# Substitutions in a nanobody designed against PqqD

The target was coenzyme PQQ synthesis protein D (PqqD) from Pseudonocardiaceae.

Target sequence: MTLRPRTQVSMTRAEDGMVVLDERTGRYWQLNSTAAYVLERLTAGDTADQIAERIAASAGVDVADVRSDVDVFVGHLRSADLIAG

Starting nanobody (both chains numbered sequentially): QVQLQESGGGLVQPGGSLRLSCAASGFSNIILRGRWYRQAPGEEREFVAFINRSGSTTNYADSVKGRFTISRDNGKNTLYLQMNSLKPEDTAVYFCVARFLFQGLSWGQGTQVTVSS

Predicted starting complex, target first:
């Protein structure tokens, strides 16, 4: 899975997460620290499985739950027209 | 930090209705599974209702079945509790509880529902 931000989208680190700006529409989205990490790793080419394994190990939770969360998040990003791939 | 904001509580007569709302702010704070709990004075918190992500699965405490309906609007990232045929025994602080994307459970601050004549 190779995802990339849409051309008009910029991403800026903030105190506890990330601000995603659609420069064409002027809309902003705030991502918490975990969501920001997931987006950055996905756009860097990490697989959803790799990301889920790291989060699950760090938080001591079921990897299958985190893996499902990644899929839901990607769906949300696509619905908001923030990513391509 | 994720915040859940409950609203819609108040004073109502027996037999009346109220609709509670629970909204989460923030794009990445997607409500995956939602619940309502309630706590009457001097009592422990009591499960009321559950809804899954799609809304296809709901569960209710026996004490509210047929009278309360949990629902959600995923476009607004909001949970609802429609409370009909209210009884004095339903008087309590009602709490929204949600499991968020990449996170565990979070509790709202609660909204008071009072059923009295």
């Amino acid at each position: 899975m190779t995802l990339r931000p849409r051309t008009q989208v910029s991403m800026t680190r903030a105190e506890d997460g990330m601000v995603v700006l659609d420069e064409r529409t002027g809309r902003y989205w705030q991502l918490n620290s975990t969501a920001a990490y997931v987006l950055e790793r996905l756009t860097a080419g990490d697989t959803a499985d790799q990301i889920a394994e790291r989060i699950a190990a760090s938080a001591g939770v079921d990897v299958a739950d985190v893996r499902s969360d990644v899929d839901v998040f990607v769906g949300h990003l696509r619905s908001a027209d923030l990513i391509a791939g | 930090q994720v915040q859940l904001q409950e609203s819609g509580g108040g004073l109502v007569q027996p037999g009346g209705s109220l609709r509670l709302s629970c909204a989460a702010s923030g794009f990445s704070n997607i409500i995956l599974r939602g619940r309502w709990y309630r706590q009457a004075p001097g009592e422990e918190r009591e499960f009321v209702a559950f809804i899954n992500r799609s809304g296809s699965t709901t569960n209710y405490a026996d004490s509210v079945k047929g009278r309360f309906t949990i629902s959600r609007d995923n476009g607004k990232n909001t949970l609802y509790l429609q409370m009909n045929s209210l009884k004095p025994e339903d008087t309590a602080v009602y709490f929204c509880v949600a499991r968020f994307l990449f996170q565990g459970l979070s509790w709202g601050q609660g909204t008071q529902v009072t059923v009295s004549s």

All structures and binding effects described here were inferred by computation, not observed in experiments.

## S54D

Against the target, S54D in the binder's CDR2 made for a better predicted binder. Neither serine nor aspartate kept a steady contact with PqqD, so the contacts did not explain the gain. This mutant became the running best.

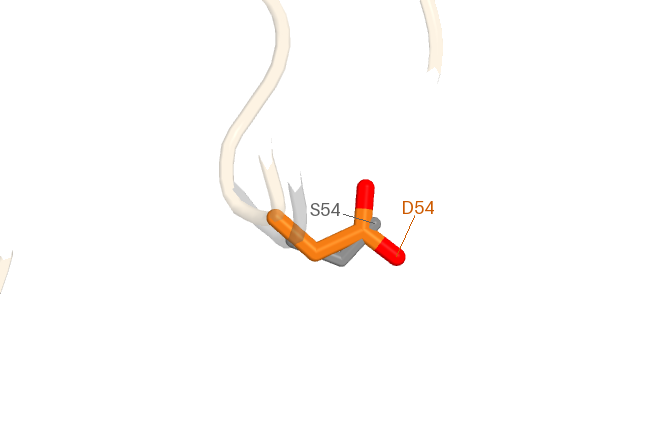
S54D, with the old side chain in gray and the new one in orange; target residues, blue in these close-ups, are too distant to appear here. These views use one predicted model apiece and draw its polar contacts as dashes; the text follows the consensus of the predictions, so the two can differ.

## S28M and F102M

With S28M in CDR1 and F102M in CDR3, the binder likely ranked far below the running best. S28 had rested on target L31 and hydrogen-bonded to target N32. F102 had packed against the target's helical residues T34, A35, V38, D69, V70 and F73, with a backbone hydrogen bond to D69.

The mutant could not be placed reliably on the target. Methionine offers neither a hydroxyl nor a flat ring, so either substitution could have been responsible. Both were discarded.

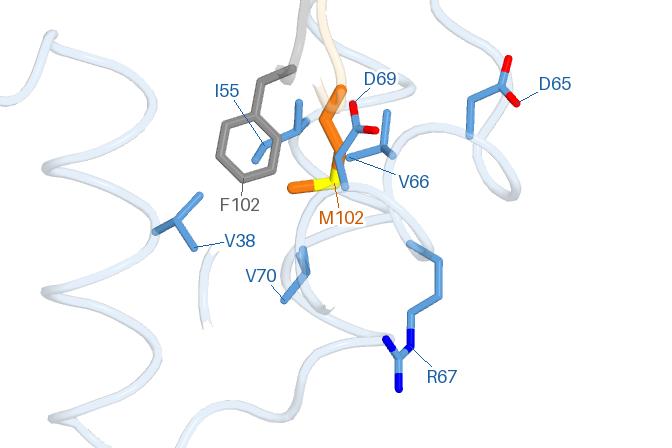
F102M, overlaid on the earlier design's pose, near target V38, I55, V66, D69 and V70.

## S28T

S28T in CDR1 left predicted binding essentially as it was. Threonine kept the packing on target L31 and added Q30, but lacked serine's hydrogen bonds to target N32. The extra packing may have offset the lost polar contacts. The running best retained serine.

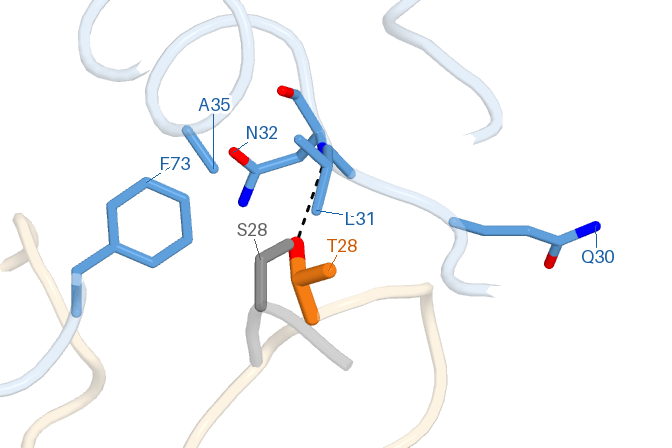
S28T beside target Q30, L31, N32 and A35.

## R99M

With R99M present in CDR3, the binder's predicted hold on the target loosened greatly. Arginine had lain against target D65 and formed a salt bridge with D69, whereas the mutant had no dependable pose. Methionine is long but neutral, which suggested that this acidic stretch of helix needed the positive charge. R99 was kept.

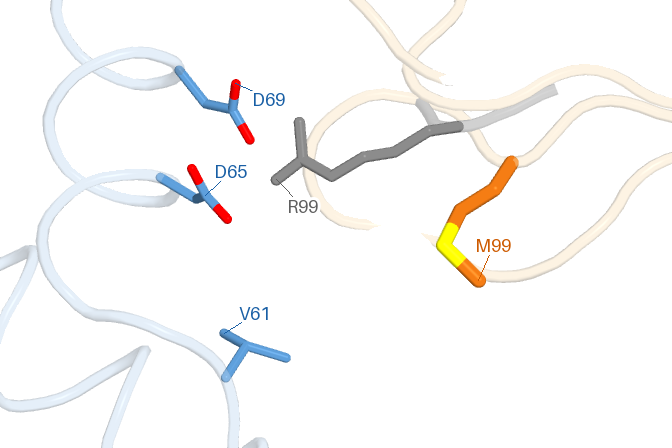
R99M with target V61, D65 and D69.

## L101Y

Our model estimated that L101Y in CDR3 diminished binding. Leucine had packed against D69, V72 and F73 on one face of a target helix. The mutant's placement was uncertain, perhaps because a longer, rigid ring with a polar tip fitted that surface poorly. Leucine stayed.

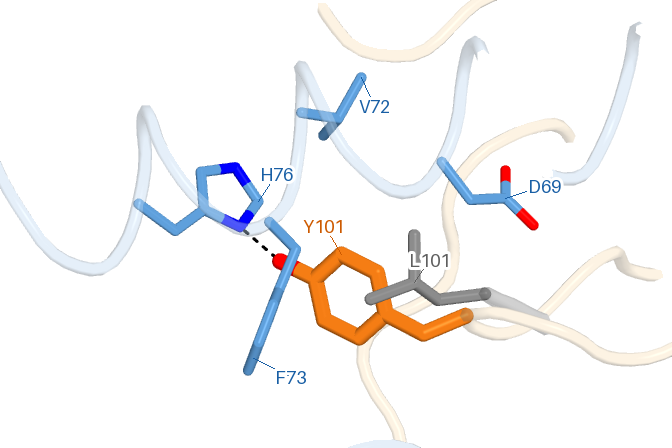
L101Y with target D69, V72, F73 and H76.

## R99L and L101G

The binder bearing R99L and L101G in CDR3 was predicted to engage the target far less tightly than the running best. No reliable pose emerged. The pair removed both the charge that met target D69 and the side chain that covered V72 and F73, and glycine may also have made the loop more flexible. Their separate effects could not be resolved, and neither was retained.

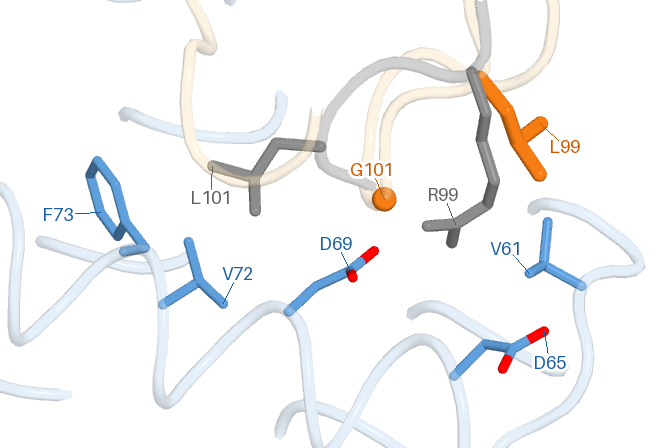
R99L and L101G, overlaid on the earlier design's pose, near target D65, D69, V72 and F73.

## F102I

Against the target, F102I in CDR3 made for a far worse predicted binder. The phenyl ring had sat between target helices, touching A35, V38, V70 and F73 among others, while the isoleucine mutant had no well-defined position. Hydrophobicity alone was apparently insufficient, as a shorter, branched side chain probably could not fill the same space. F102 was kept.

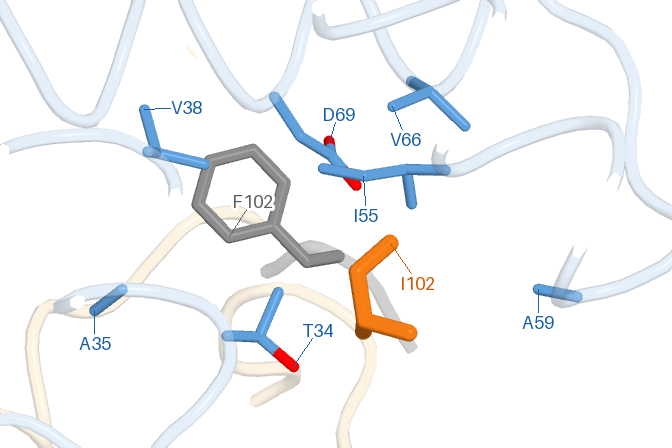
F102I among target T34, A35, V38, I55 and D69.

## F27Q

With F27Q in CDR1, the binder likely ranked below the running best. Phenylalanine had covered a largely nonpolar target patch formed by strand residues W29 and L31 and helix residues H76, L77 and A80. The mutant could not be positioned with confidence, consistent with a polar amide being a poor partner for this patch. It was set aside.

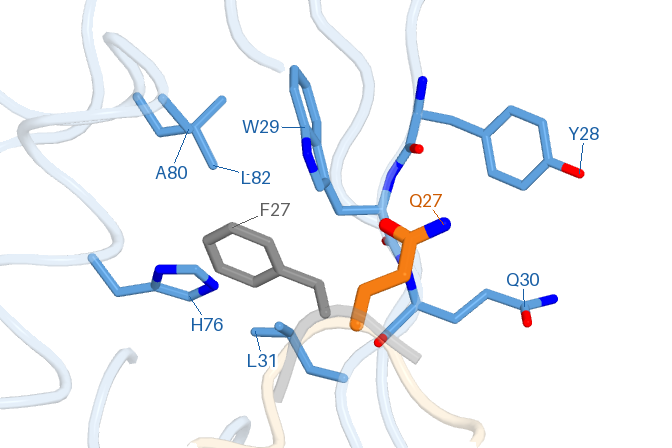
F27Q, overlaid on the earlier design's pose, near target W29, L31, H76 and A80.

## F27Y

The basic effect of F27Y was to reduce predicted binding. Tyrosine preserved the ring that had met target W29, L31 and their helical neighbors, yet the pose was again uncertain. The added hydroxyl may have been too bulky or too polar for the site. Phenylalanine remained.

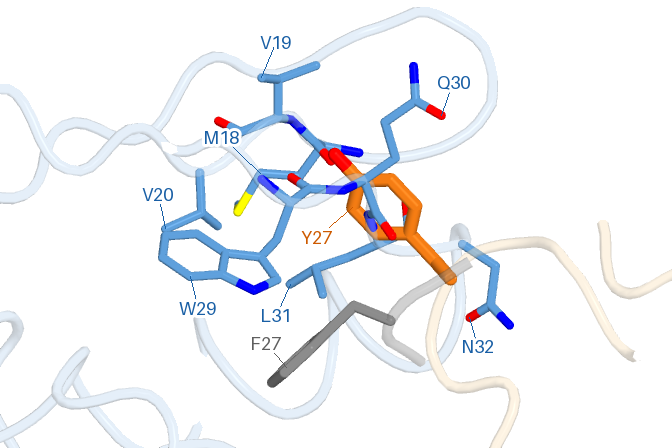
F27Y, overlaid on the earlier design's pose, near target V20, W29, Q30 and L31.

## L32I

Once L32I was present in CDR1, the binder's predicted hold on the target tightened greatly. Leucine had only grazed target D69 and V72, whereas isoleucine packed against V72. The two side chains are isomers, so shape was the likely cause: branching nearer the backbone may have presented a better surface to the valine. This mutant became the running best.

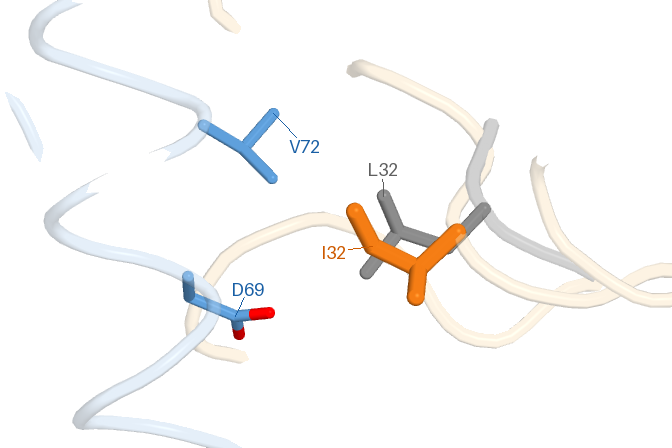
L32I with target D69 and V72.

## F27T and R53M

Our model estimated that F27T in CDR1, together with R53M in CDR2, sharply diminished binding. In the running best, F27 covered its patch out to target L82 and made a backbone hydrogen bond to H76, while R53 only brushed target V72. The mutant lacked a reliable pose. The earlier substitutions at binder position 27 made the lost ring a plausible cause, but R53M was never tested alone. Both were dropped.

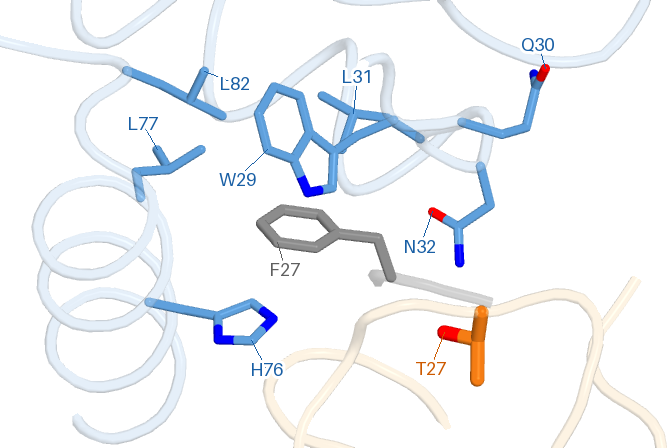
F27T, overlaid on the earlier design's pose, near target W29, L31, H76, L77 and L82.

## R53Y

The binder bearing R53Y in CDR2 was expected to engage the target less tightly than the running best. Tyrosine packed on target V72, which arginine had hardly reached, but the backbone hydrogen bond from binder F27 to target H76 disappeared. The local gain may have come at the expense of CDR1's fit. Arginine was kept.

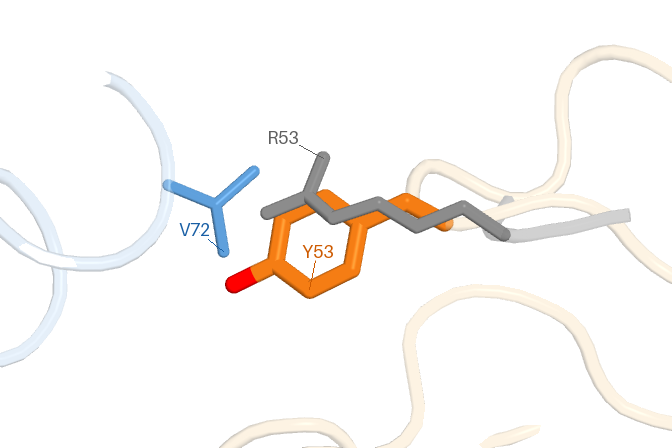
R53Y beside target V72.

## F102Y

Against the target, F102Y in CDR3 made for a far worse predicted binder. Phenylalanine's contacts in the running best included target V38, V66, V70 and F73, and the tyrosine mutant could not be placed reliably. This mostly nonpolar pocket probably offered neither room nor a partner for a hydroxyl. F102 again stayed.

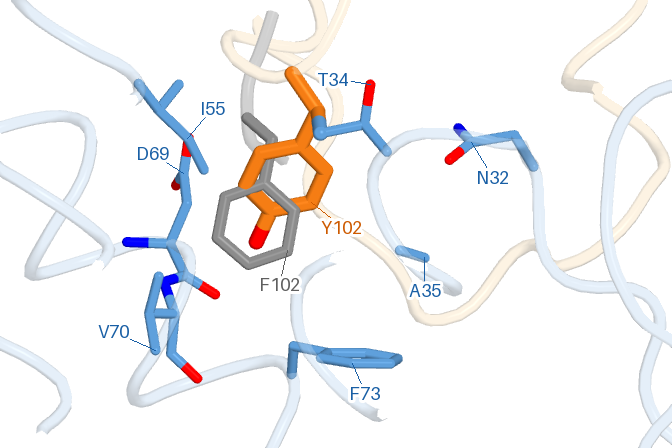
F102Y among target T34, A35, I55, V70 and F73.

## L101A

With L101A in CDR3, the binder likely ranked far below the running best. Alanine is presumably too short to reproduce leucine's packing on target D69, V72 and F73, and no convincing pose was found. Taken with L101Y, this pointed to a preference for a mid-sized aliphatic side chain. Leucine was retained.

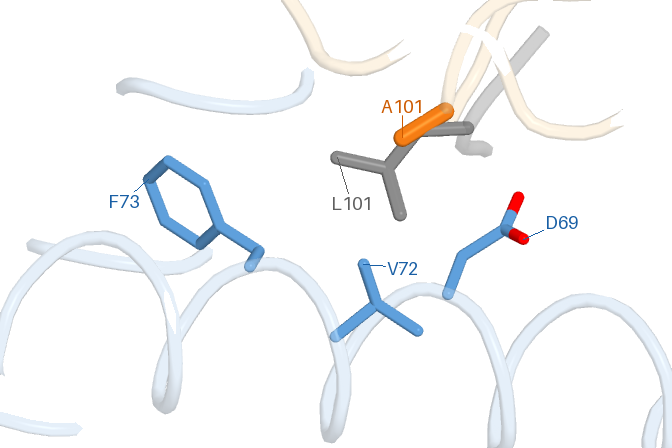
L101A with target D69, V72 and F73.

## I32V

I32V in CDR1 reduced predicted binding. Valine lost isoleucine's packing on target V72 and only skimmed D69. It branches at the same point but is one carbon shorter, so the site appeared to need isoleucine's reach as well as its shape. I32 was kept.

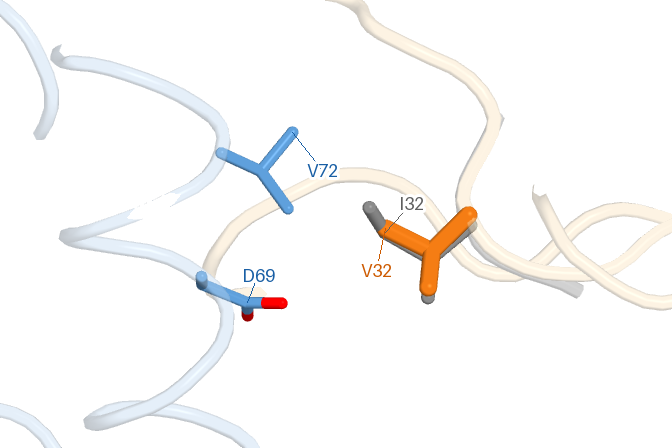
I32V with target D69 and V72.

## S28T and F100L

With S28T in CDR1 and F100L in CDR3 both present, the binder's predicted hold on the target tightened. This time threonine kept the hydrogen bonds to target N32 and the packing on L31, and also reached A35. L100, like the phenylalanine before it, made only marginal contact with target D69. Elsewhere, binder I32 gained packing on target D69 and binder R99 on target V61, while binder F27 lost target L77.

S28T alone had made little difference on an earlier background, and F100L was never isolated, so neither could be credited separately. Both were carried forward.

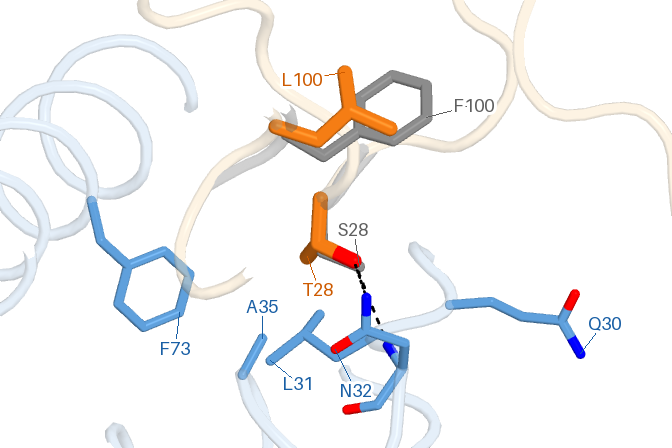
S28T and F100L, with target Q30, L31, N32, A35 and F73.

## The final design and what the predictions favored

The best design overall carried S28T, L32I, S54D and F100L. It had a confidently modelled interface and ranked far above the starting nanobody in predicted binding.

Final sequence: QVQLQESGGGLVQPGGSLRLSCAASGFTNIIIRGRWYRQAPGEEREFVAFINRDGSTTNYADSVKGRFTISRDNGKNTLYLQMNSLKPEDTAVYFCVARLLFQGLSWGQGTQVTVSS

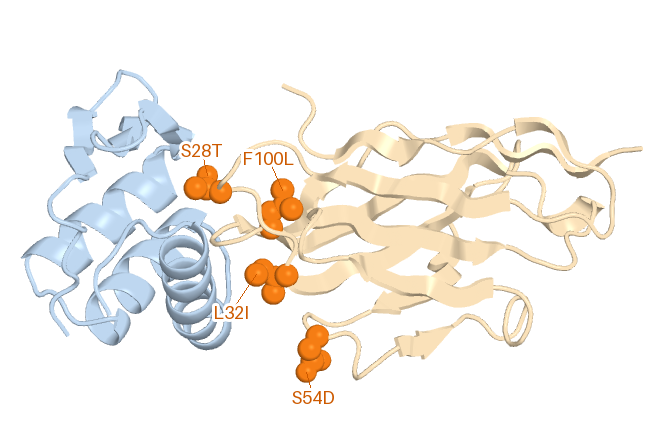
The final complex, with the target in pale blue, the binder in pale orange and the side chains that differ from the start as orange spheres.

The predictions favored an interface carried by CDR1 and CDR3, with phenylalanine at two binder positions. F102 occupied the pocket between target helices lined by A35, V38, I55, V66, V70 and F73, and F27 covered the target patch around W29, L31 and H76. Target V72 was best met by mid-sized aliphatic side chains, isoleucine at binder position 32 and leucine at 101.

The acidic target residues D65 and D69 favored a positive partner, supplied by binder R99. Target N32 was suited by a small hydroxyl side chain, serine or threonine, at binder position 28. Binder R33 also formed a salt bridge with target D65, binder N29 hydrogen-bonded to target N32, and binder I30 packed on target V72 and H76, although none of these was varied.

The predictions argued against replacing binder F27 or F102, even with tyrosine, and against neutralizing R99, shortening I32 or L101, or placing tyrosine at 53 or 101.